Client: A tryptophan on the target's last helix stands out at this site, among hydrophobic side chains bordered by charged ones. The target is a bacterial HD domain-containing protein, and the binder is a 70-residue minibinder.

The target sequence is: MIDFAALQEFVYSNRIVDSTIHGLAHWRQVEFNGLLLAPITGADVTVVRLFALFHDCKREDDGYDGEHGERSAAFAKECFEKGLLDITQEQFDKLYHACFYHTKEHQTDDPTINTCYDADRLDLGRVGMSLNPKKMATAPGARIAHKSLRANVDVYEMREWLKTIAL

The starting binder is: QKITEEDWDELIDAYIEVVKVVKKNKPKNKSAFRRALKKLKRVMEKILGKYKNPSIREILKARFARIVED

Consultant: That tryptophan is the target's W161. All structures and binding effects here come from computation, not measurement. The starting design is our running best until a candidate beats it.

Client: Take D9→I and F64→R. The binder's D9, in helix 1, salt-bridges to target R143 and touches K147; its F64, in helix 3, grazes target L36 and L162. Would this candidate bind better or worse?

Consultant: Far worse, by prediction, with no reliable bound arrangement. Losing a charge pair or putting arginine beside leucines could hurt, but the two can't be separated.

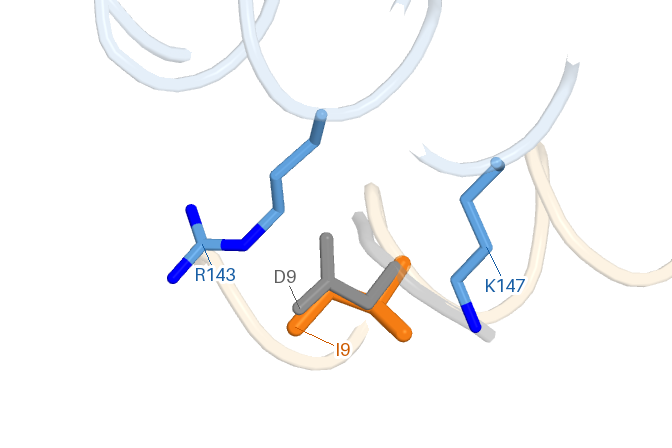
D9→I near target R143 and K147, with the old side chain gray, the new one orange and target residues blue. Only one of the repeated predictions is pictured each time, with dashes for its possible hydrogen bonds; only those that persist from model to model count as bonds in the text.

Client: How is binding affected by V22→Y and R63→A? V22 rests on target W161, while R63 touches target L35 and sits near R49.

Consultant: Positively, in the predictions, so this becomes the running best. Y22 only brushes W161, and A63 meets target F32. Removing repulsion between two arginines may help, though neither substitution is isolated.

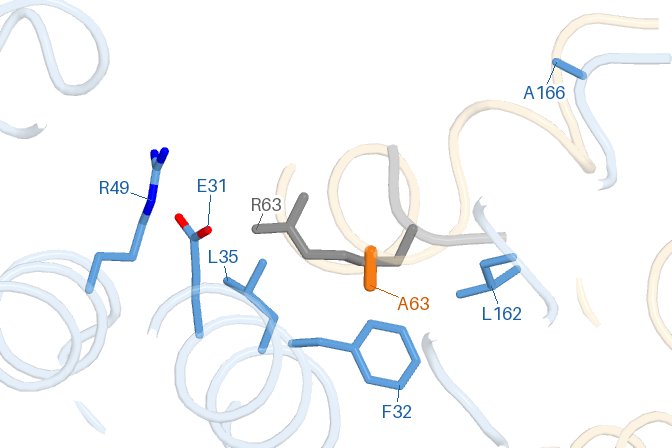
R63→A near target F32, L35 and R49.

Client: V19 contacts target V153, E157 and M158; K38, in helix 2, has no lasting contact. Following V19→A and K38→R, how does the binder compare?

Consultant: It is predicted to bind worse. A19 touches V153, M158 and W161 but loses E157, and R38 stays off the target. Alanine probably fills this mostly hydrophobic spot less well.

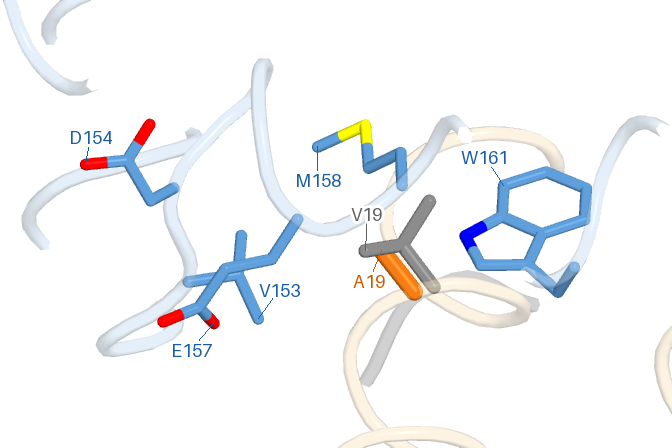
V19→A near target V153, E157, M158 and W161.

Client: K23 hydrogen-bonds to the backbone of target N152, and E69, in the tail, has no regular partner. Can K23→R with E69→P out-bind the running best?

Consultant: No, the predictions give a tie, so we keep neither. R23 just grazes N152 and P69 makes no stable contact. New contacts elsewhere, including binder R66 with target L162, may offset the lost bond.

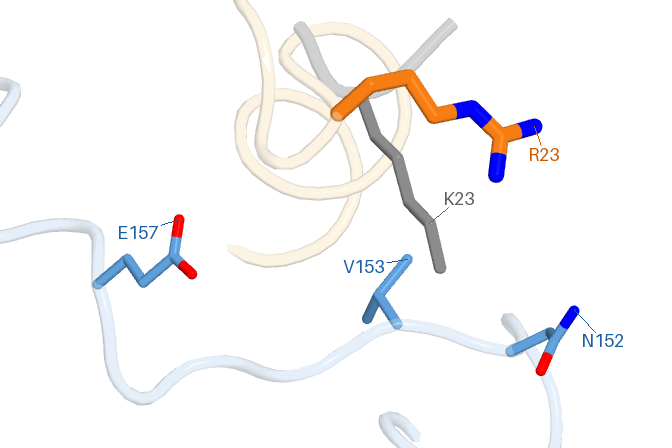
K23→R near target N152, V153 and E157.

Client: Now K23→R comes with A62→L and R66→A. K23 has that N152 bond, A62 skims target L35, and R66 touches target A166. Better or worse?

Consultant: Neither; predicted binding is about the same, and the running best stays. R23 keeps the bond and salt-bridges to target E157, L62 meets L35 and R49, and A66 meets L162. The added contacts bring no evident gain.

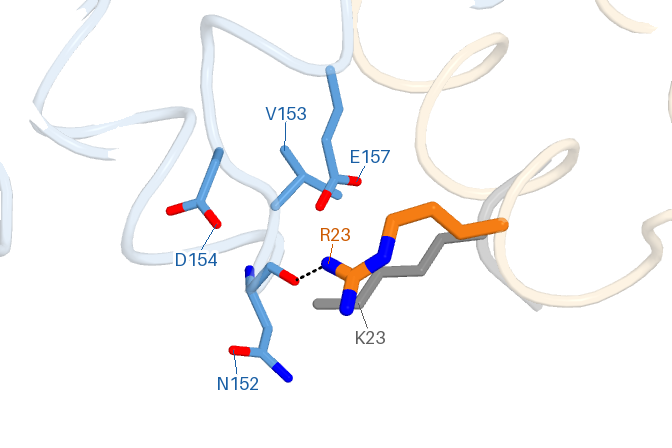
K23→R beside target N152, V153, D154 and E157.

Client: What do W8→L and R66→F do to binding? W8 hydrogen-bonds to the backbone of target L36 and lies against I40, P140 and I144. R66 touches A166.

Consultant: Predicted binding falls sharply. L8 retains only I40, while F66 meets target R159 and L162. Leucine has neither tryptophan's broad ring nor its hydrogen-bonding NH, so I suspect position 8, though F66 may contribute.

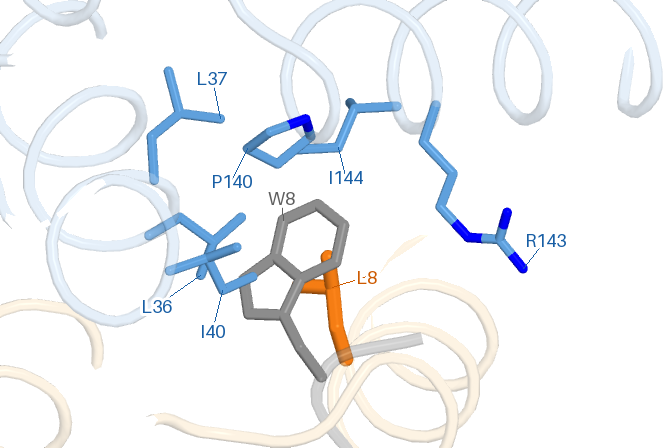
W8→L near target L36, I40, P140 and I144.

Client: Consider I12→D, Y15→R, V19→K and F64→Y. I12 touches target L36, I144 and K147. Y15 touches F32, M158 and W161 and bonds to the M158 and R159 backbone. V19 touches V153, E157 and M158, and F64 touches F32 and L36. How does this compare?

Consultant: It is predicted to bind far worse, and no dependable complex emerges. Three charges enter a largely hydrophobic face, where shedding their water is probably too costly.

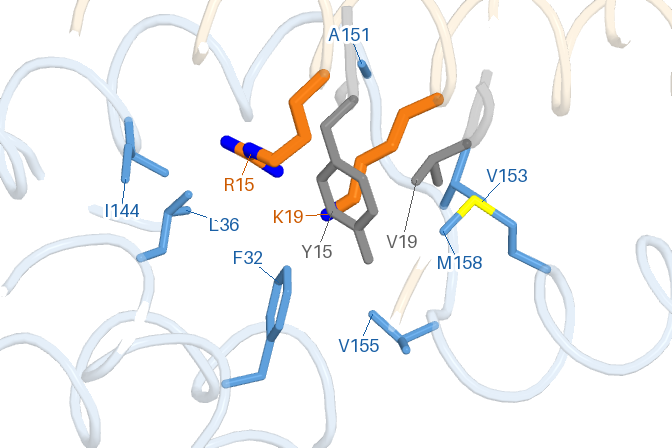
Y15→R and V19→K near target F32, L36, V153 and M158.

Client: Can I3→D, Y15→M and K20→R beat the running best? I3 lies on target P39 and I40, Y15 has its ring contacts and backbone bonds, and K20 brushes target A151 and V153.

Consultant: No, the prediction falls short, and the binder shifts position. D3 leaves the target and R20 still only brushes it. M15 touches L36, M158 and L162 without hydrogen bonds. The losses at 3 and 15 are both plausible causes.

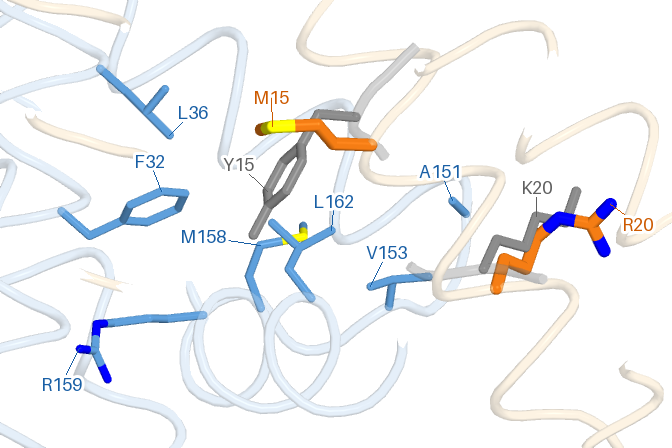
Y15→M and K20→R near target F32, A151, V153 and M158.

Client: Would K2→T, F33→M, A62→L and R66→A bind better or worse? K2 skims the target around P39, F33 rests on W161, A62 skims L35, and R66 touches A166.

Consultant: Better, by prediction, and all four enter the running best. T2 leaves the target, M33 keeps W161, L62 meets R49, and A66 touches E31 while its backbone bonds to R28. Binder K30 and L40 also reach target W161 and I165. Since A62→L and R66→A tied alongside K23→R, the gain may depend on the combination.

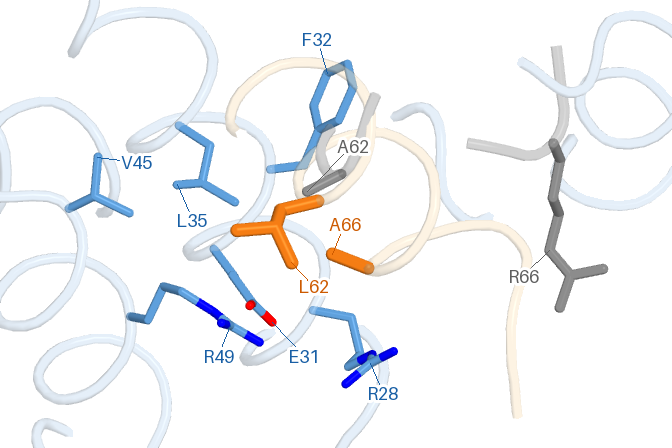
R66→A and A62→L near target R28, E31, L35 and R49, with the old binder laid onto the new pose.

Client: Y22 now lies against target E157, M158 and W161, and E69's backbone bonds to target R28. How do Y22→R and E69→Y affect binding?

Consultant: Negatively, in the model. R22 keeps M158 and W161 but not E157, despite the opposite charges, and Y69 loses R28. Binder K30 and L37 also come off W161, so looser packing there may be responsible.

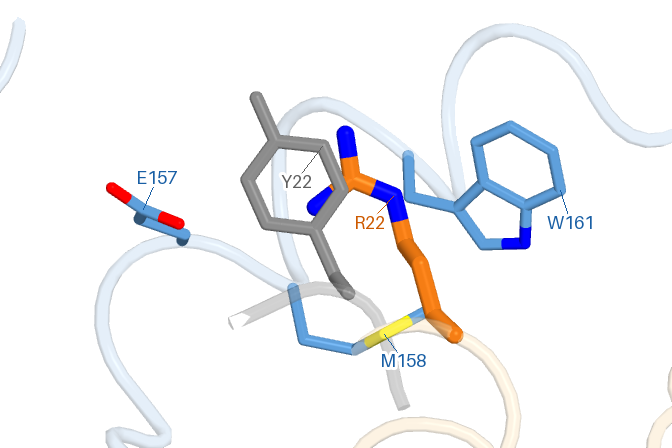
Y22→R near target E157, M158 and W161.

Client: M44, in helix 2, touches target I165 and L167, and E69 has its R28 bond. After M44→R and E69→Q, where does the binder stand?

Consultant: It is expected to bind worse, and it sits differently. Q69 bonds to target R28 and R159, but R44 loses contact. A charge probably suits those hydrophobic partners poorly.

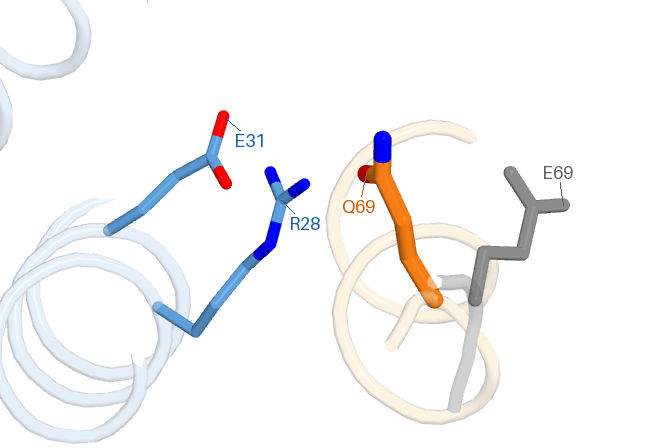
E69→Q near target R28 and E31.

Client: Can D9→I, S31→P and I59→T out-bind the running best? D9 pairs with target R143, S31 has no settled contact, and I59 touches target L35, P39 and V45.

Consultant: Yes, the predictions say so, and this becomes the running best. I9 lies against R143, T59 keeps the same partners, and P31 stays off the target. Y22 gains V153 and a hydrogen bond to E157. No substitution can claim the credit, but the salt bridge at 9 looks dispensable.

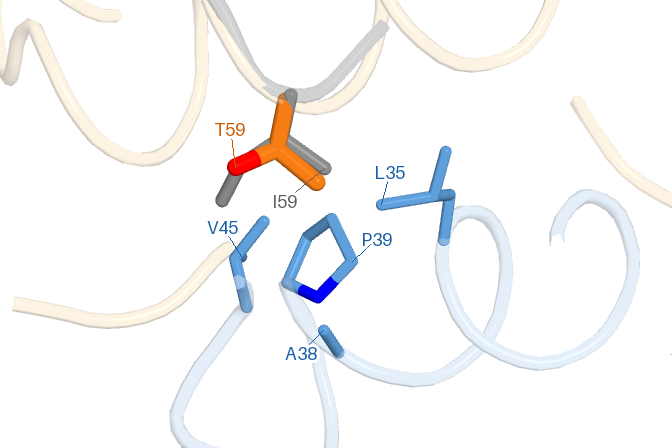
I59→T near target L35, A38, P39 and V45.

Client: Take K20→D, K30→V, F64→R and I67→V. K20 touches target A151 and K30 touches W161. F64 touches F32, I165 and A166, and I67 touches F32, V155 and R159. Better or worse?

Consultant: Neither; it is a predicted tie, so nothing carries forward. D20 and R64 lose contact, V30 moves to I165, and V67 keeps only F32. The contacts don't explain this tolerance. Both substitutions from the first candidate are present here, so their effect seems to depend on the surrounding sequence.

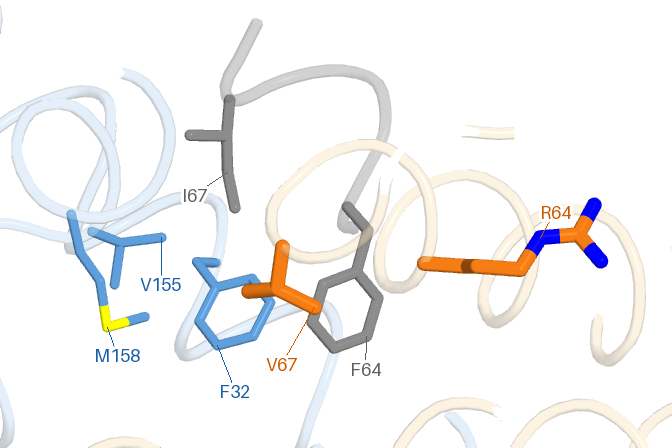
I67→V and F64→R near target F32, V155 and M158, with the old binder laid onto the new pose.

Client: K23 now bonds to the backbone of target R150 and touches A151 and V153, while I56 has no consistent partner. How is binding affected by K23→R and I56→L?

Consultant: It isn't, really, in the predictions, so the running best stands. R23 bonds to N152's backbone instead, and L56 reaches target P39 as binder L60 leaves it. These look like even trades.

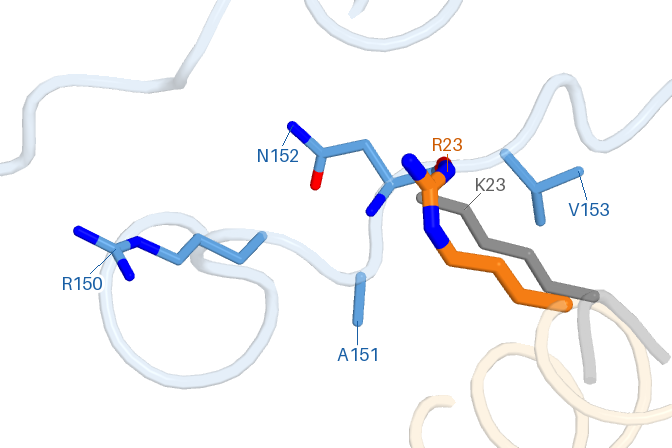
K23→R near target R150, A151, N152 and V153.

Client: Y15 touches target F32 and M158. Y22 spans V153, E157, M158 and W161, hydrogen-bonding to E157. Following Y15→F and Y22→V, how does it compare?

Consultant: It is modelled to bind worse. F15 trades M158 for L36, and V22 retains only E157, without the bond. Valine probably can't cover the tyrosine's patch, though the missing hydroxyl at 15 could matter too.

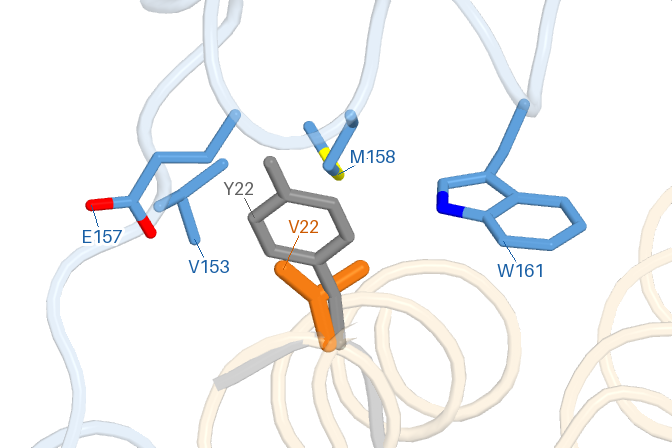
Y22→V near target V153, E157, M158 and W161.

Client: I12 rests on target L36 and I144, and K26, in a loop, has no lasting contact. Can I12→V with K26→G out-bind the running best?

Consultant: No, it ties in the predictions and isn't kept. V12 only grazes L36, I144 and K147, and G26 grazes W161. Binder L11 picks up L36, perhaps compensating for the shorter side chain.

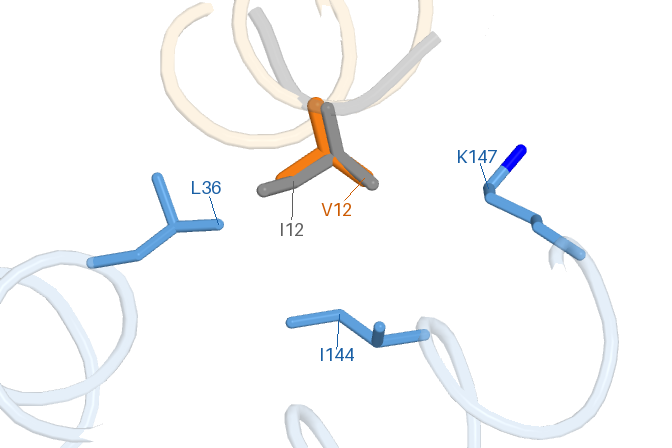
I12→V near target L36, I144 and K147.

Client: V18 skims target M158 and L162, and D70 salt-bridges to target R28. Would V18→D with D70→N bind better or worse?

Consultant: Worse, by prediction. D18 meets W161, N70 loses R28, and Y22 loses V153, M158 and its E157 bond. Either an acid beside hydrophobic residues or the broken charge pair could account for it.

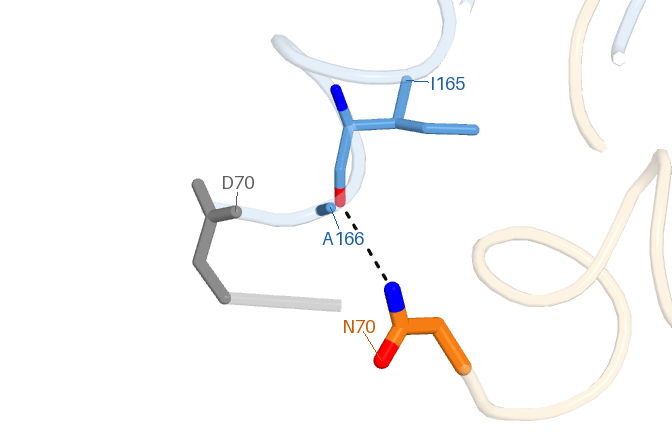
D70→N with target I165 and A166, the old binder laid onto the new pose.

Client: Which design is best overall?

Consultant: The one carrying K2→T, D9→I, V22→Y, S31→P, F33→M, I59→T, A62→L, R63→A and R66→A. It is predicted to bind far better than the start, with a confidently modelled interface.

Its sequence is: QTITEEDWIELIDAYIEVVKVYKKNKPKNKPAMRRALKKLKRVMEKILGKYKNPSIRETLKLAFAAIVED

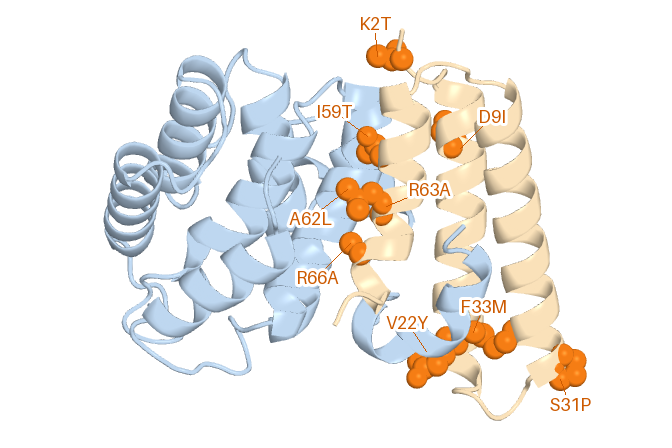
The final complex, with the target pale blue, the binder pale orange and side chains that differ from the start as orange spheres.

Client: What does this target want from a binder?

Consultant: The predictions favor a hydrophobic stripe on helix 1, though grouped substitutions make each assignment an inference. They favor tryptophan at 8 for target L36, I40, P140 and I144, aliphatic residues at 3, 12 and 19, tyrosine at 15 against F32 and M158, and tyrosine at 22 reaching E157 and W161. Lysine or arginine serves at 23.

On helix 2, binder M33, L37 and L40 offer hydrophobic cover to target W161 and I165. On helix 3, the predictions favor a small, uncharged residue at 63, near target F32 and R49, and an acid at 70 in the tail to pair with R28. Avoid shrinking 8, 19 or 22, removing the tyrosine at 15, or placing charges at 3, 12, 15, 18, 19, 22 or 44.